The starting design was a helical minibinder of 63 residues, modelled against a DUF1801 domain-containing protein from Persicobacter. All structures and binding effects described here were predicted by computation, not measured.

Target: MGSVHVDHWIAQRPAPQRQMFEELRYLIKSQSSDISEKISWSIPFFYFNGPLCYLKPDAEGGIAVSFMKGYLMDQTEFPLLEQQGRKQVRSILLQSVEEIASSNLEIYLQVAMSINAEK

Starting design: SKLEELRRRFREAVRKESLIDLAELGEAIQREMAIASGELRRKLQELYDAASRAFQEIDRRNQ

The binder met the target mainly through its second and third helices. At the start of helix 2, S18 and the backbones of L19 and I20 hydrogen-bonded to the target's Q88. Further along, A23 rested on target P51, and E27 hydrogen-bonded to target Y47. From helix 3, Y48, S52 and F55 lay against the target's W41, while D59 paired with target K56 and R86. Each mutant was built on and compared with the baseline, the best design up to that point.

## Mutant 1: F55L

The binder's F55 sat against the target's aromatic W41, F45 and Y54. Replacing it with leucine was predicted to weaken binding greatly. The mutant could not be placed on the target with confidence. Leucine is hydrophobic too, but probably lacked the broad, flat face needed to span this cluster.

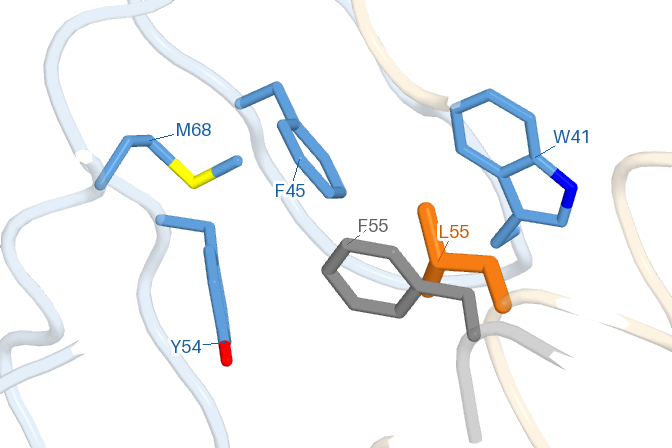
F55L beside target W41, F45, Y54 and M68, with the old side chain gray, the new one orange and target residues blue. Throughout, dashed lines are the polar contacts of just the one model drawn; only those that persist from model to model count as bonds in the text.

## Mutant 2: A51E

A51, in the binder's helix 3, only grazed target W41. With glutamate there, affinity was expected to fall sharply. E51 lay against W41, but the hydrogen bonds from binder Y48 to W41 and binder E27 to target Y47 disappeared. A longer, charged side chain may have shifted the fit, a cost that new packing by binder A23 and F55 did not offset.

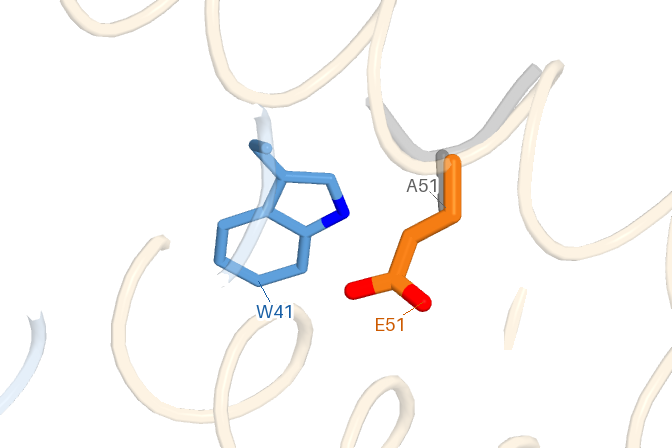
A51E beside target W41.

## Mutant 3: L22A

The binder's L22, in helix 2, made only slight contact with target W41. Trimming it to alanine was predicted to diminish binding severely, and no reliable pose emerged. So faint a contact hardly explained the loss; leucine may have supported the binder's own helix packing.

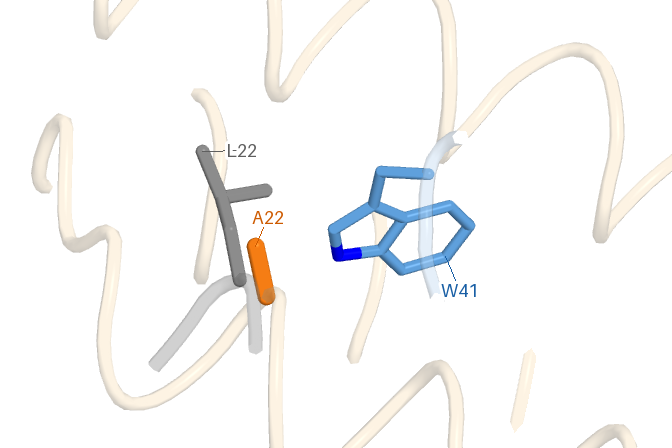
L22A near target W41.

## Mutant 4: D59Q

Binder D59 formed salt bridges with target K56 and R86, and both hydrogen-bonded to and lay against target Y54. A large drop in affinity was expected with glutamine. The modelled complex became uncertain, most likely because a neutral amide could not replace a carboxylate between positive side chains.

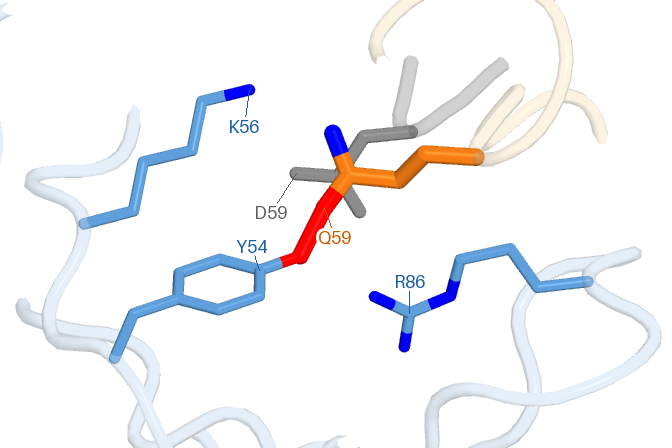
D59Q among target Y54, K56 and R86.

## Mutant 5: L22F

Here the binder's L22, at the fringe of target W41, became phenylalanine. This was predicted to weaken binding. The ring did settle against W41, but binder E27 lost its hydrogen bond to target Y47. With both a smaller and a larger residue faring worse, the position seemed to need leucine's size and shape.

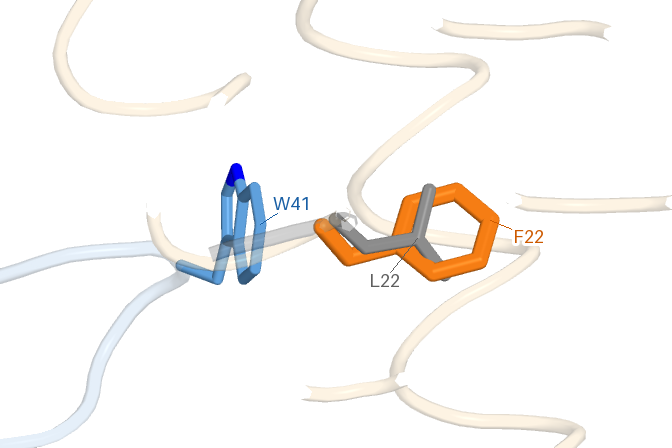
L22F beside target W41.

## Mutant 6: Q63A

The binder's last residue, Q63, brushed target Q84. Changing it to alanine left predicted binding essentially unchanged, and the baseline was kept. A63 made no lasting contact, suggesting that this terminal side chain contributed little.

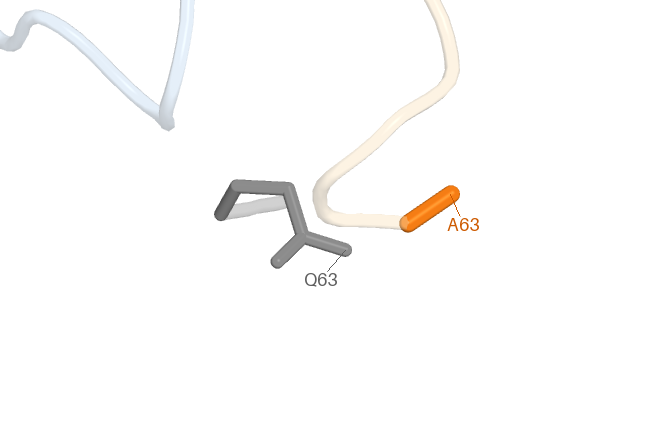
Q63A, with the old binder overlaid on the new pose and no target residue near enough to draw.

## Mutant 7: N62D

Binder N62 lightly touched target Q84 and G85. Aspartate in its place was expected to reduce affinity. D62 had no steady partner, and binder L19 and I20 lost their backbone hydrogen bonds to target Q88. The added charge may have altered the pose, though the local contacts did not show how.

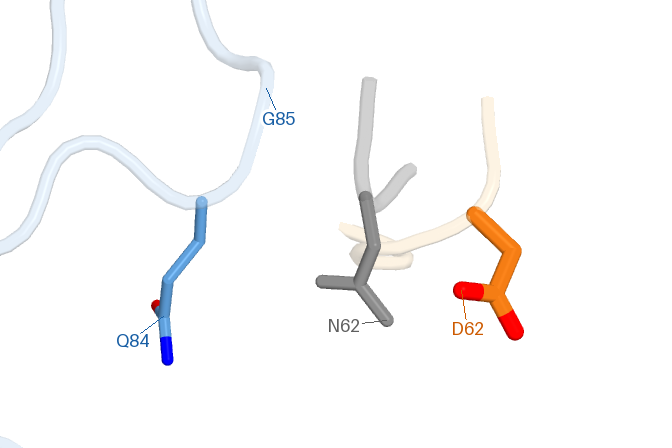
N62D near target Q84 and G85.

## Mutant 8: Y48F and Q56E

In the binder, Y48 lay on target W41 and hydrogen-bonded to it, while Q56 scarcely reached it. Together, Y48F and Q56E were predicted to leave binding about the same, so neither was adopted. F48 kept the packing without the hydrogen bond, binder E56 formed a salt bridge with target K56, and binder N62 engaged target Q84. Gains and losses may have cancelled, but the replacements were not tested separately.

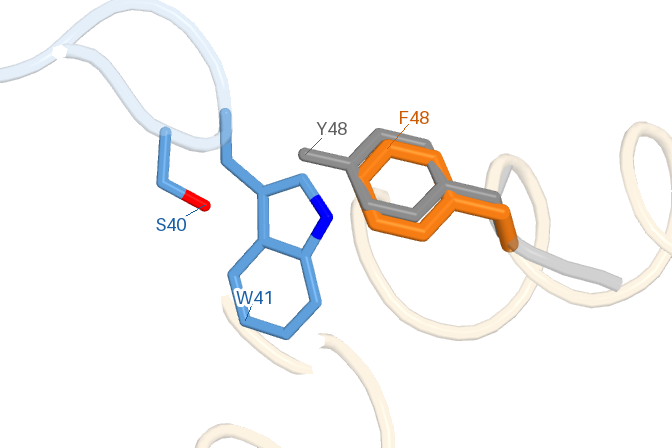
Y48F beside target S40 and W41.

## Mutant 9: A51P

Proline replaced the binder's A51, which sat at the edge of target W41. Binding was predicted to weaken drastically, with no dependable pose. Proline lacks the backbone NH that a helix needs and probably distorted helix 3. Alongside A51E, this suggested a preference for a small, helix-friendly residue.

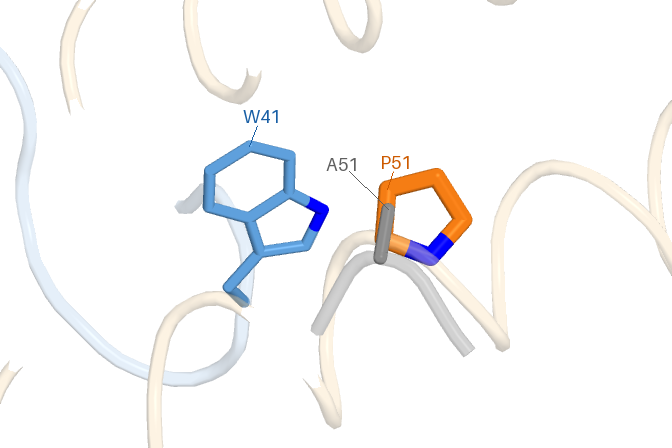
A51P beside target W41.

## Mutant 10: K16R

K16, in the binder's helix 1, had a glancing contact with target K87. No appreciable change in affinity was expected from arginine, and the baseline stood. R16 was equally peripheral and carried the same charge, which probably explained the indifference.

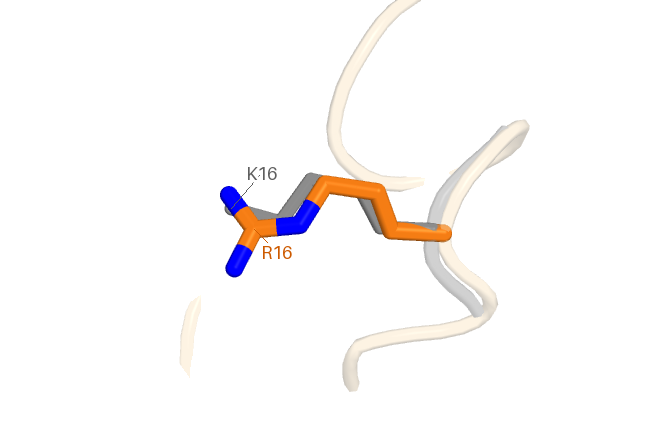
K16R, with no target residue close enough to be shown.

## Mutant 11: A23I

The binder's A23 rested on target P51. Enlarging it to isoleucine was predicted neither to boost nor to diminish binding noticeably, and it was not kept. I23 reached target W41, F45 and M68 as well as P51. The hydrophobic patch apparently had room, although the extra contact brought no clear benefit.

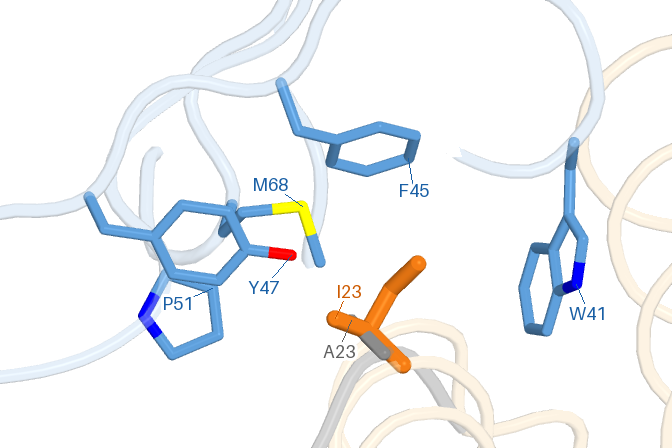
A23I among target W41, F45, Y47, P51 and M68.

## Mutant 12: R61M

Binder R61, at the end of helix 3, made marginal contact with target Q84. Methionine there was predicted to strengthen binding, and this mutant became the baseline. M61 nestled against target A64, Q84, R86, S91 and L93. A flexible, nonpolar chain plausibly suited this partly hydrophobic surface, and removing a positive charge near R86 may also have helped.

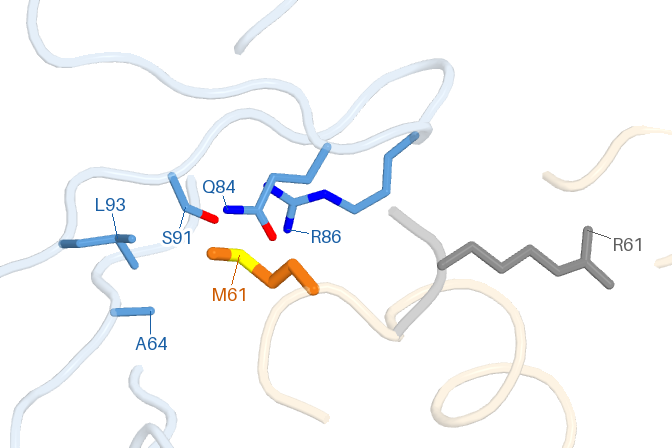
R61M by target A64, Q84, R86, S91 and L93, with the old binder overlaid on the new pose.

## Mutant 13: L19P and S52R

The binder's L19 hydrogen-bonded through its backbone to target Q88 and leaned on V89, while binder S52 lay against target W41. Combining L19P with S52R was expected to reduce affinity. R52 still met W41, and P19 touched target M68, Q88 and V89. However, the backbone bonds from binder positions 19 and 20 to Q88 were gone, and binder E27 no longer packed against target Y47. Proline's missing NH was a plausible cause, though this pair could not establish it.

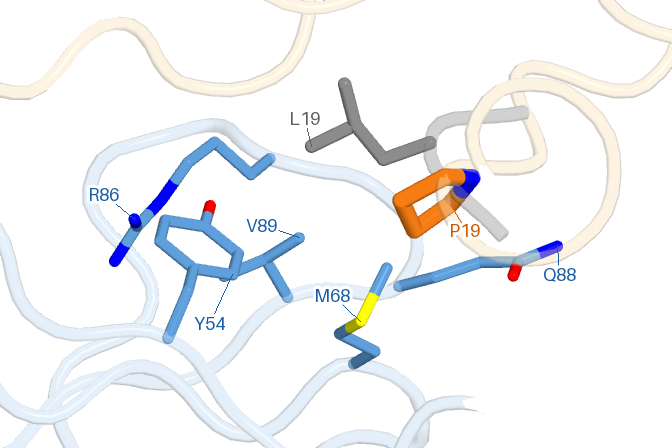
L19P among target Y54, M68, R86, Q88 and V89.

## Mutant 14: S18N and L19P

Binder S18 and L19 both hydrogen-bonded to target Q88. Changing them to asparagine and proline was predicted to diminish binding greatly. N18 only skimmed Q88, and although P19 lay against Q88 and V89, neither it nor binder I20 made a backbone bond to Q88. Losing this whole set of hydrogen bonds probably unmoored the start of helix 2.

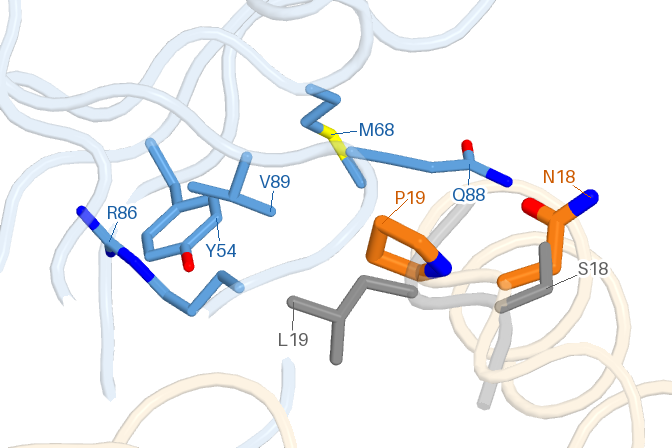
L19P and S18N near target Y54, M68, R86, Q88 and V89.

## Mutant 15: E17Y and M61L

The binder's E17 lay along target K87, and its M61 occupied the patch around target R86 and L93. With E17Y and M61L together, expected affinity dropped steeply. Neither new side chain held a steady contact. Tyrosine gave up a charge complementary to K87, and branched leucine may have lacked methionine's reach, but their effects could not be separated.

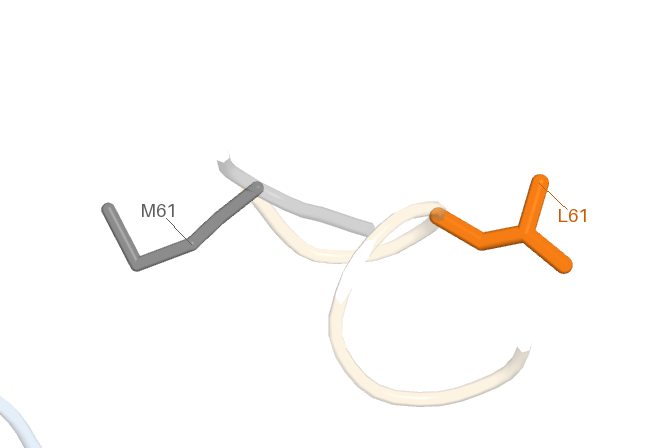
M61L, with the old binder overlaid on the new pose and no target residue within drawing range.

## Mutant 16: L22S and Y48M

Binder L22 grazed target W41, whereas binder Y48 both packed against it and hydrogen-bonded to it. The pair L22S and Y48M was predicted to weaken binding severely, leaving no trustworthy pose. Small, polar serine may have repeated the problem seen with L22A, while methionine removed tyrosine's ring and hydroxyl. Either could have contributed.

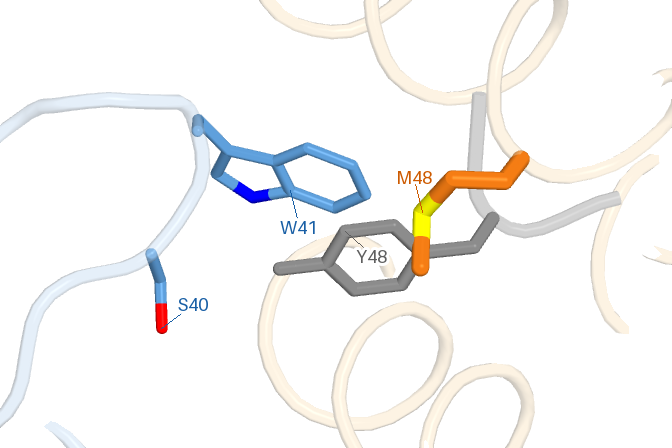
Y48M beside target S40 and W41.

## Mutant 17: L19P

The binder's L19, with its backbone bond to target Q88 and side chain on V89, was now changed to proline alone. The replacement was expected to reduce affinity. P19 contacted target M68, Q88 and V89, yet binder positions 18, 19 and 20 all lost their hydrogen bonds to Q88. Every mutant containing this proline lost the backbone bonds, suggesting that added packing could not substitute for them.

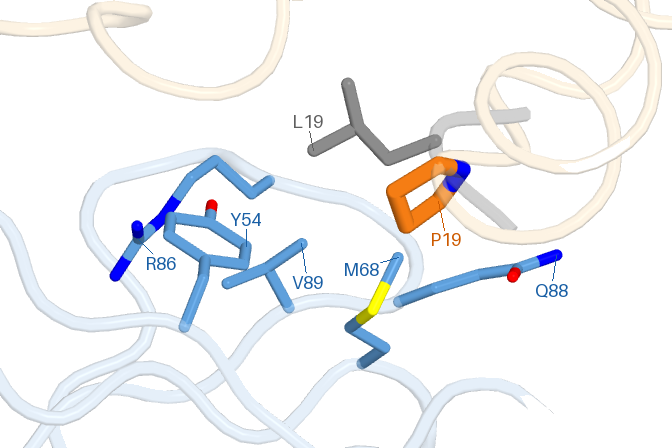
L19P alone, among target Y54, M68, R86, Q88 and V89.

## Mutant 18: A23V and N62Q

Binder A23 sat on target P51, and binder N62 lightly touched target D58 and A59 in this baseline. A23V with N62Q was predicted to boost binding, and both were carried forward. V23 packed against target F45, P51 and M68, while Q62 only brushed target Q84 and binder E24 came away from P51. Valine may have fitted the patch better than alanine or isoleucine, but neither replacement was tested alone.

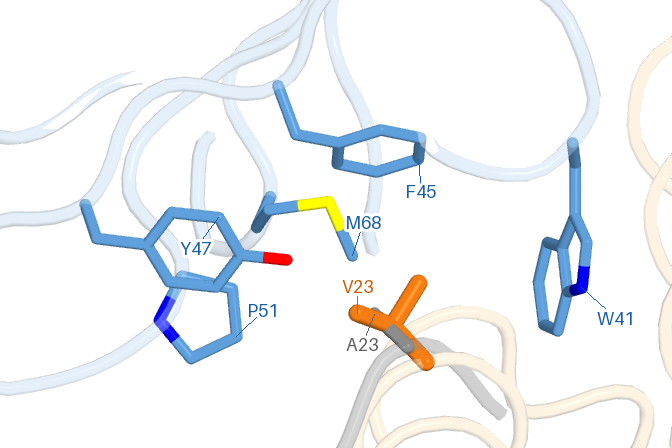
A23V among target W41, F45, Y47, P51 and M68.

## The resulting design

Mutant 18 was the best overall, carrying A23V, R61M and N62Q. It was predicted to bind far more strongly than the starting design, with a confidently modelled interface. M61's earlier packing was not among its steady contacts, so that explanation remained tentative.

Final design: SKLEELRRRFREAVRKESLIDLVELGEAIQREMAIASGELRRKLQELYDAASRAFQEIDRMQQ

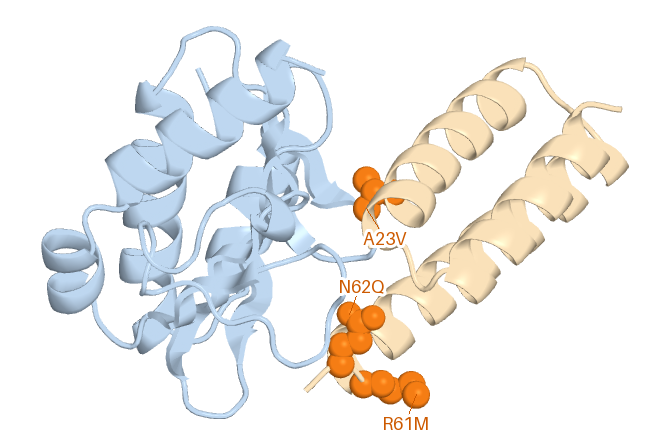
The whole final complex, with the target pale blue, the binder pale orange and side chains that differ from the start as orange spheres.

## What this target wants

The predictions favored an aromatic ring at binder position 55, against target W41, F45 and Y54, and a carboxylate at 59, between target K56 and R86. They also favored serine at binder position 18 and a backbone at 19 and 20 able to hydrogen-bond to target Q88. Around these anchors, the best design held an aromatic residue at 48 against target W41, glutamate at 27 bonded to target Y47, and a compact hydrophobic residue at 23 on target F45, P51 and M68. Methionine was preferred to arginine at binder position 61, while 16 and 63 tolerated the replacements tried.

The predictions argued against proline at binder positions 19 and 51, glutamate at 51, aspartate at 62, and shrinking or enlarging L22. Extra contacts alone did not reliably enhance expected affinity: the favored designs added packing while preserving the aromatic contacts, the D59 salt bridges and the hydrogen bonds to target Q88 and Y47.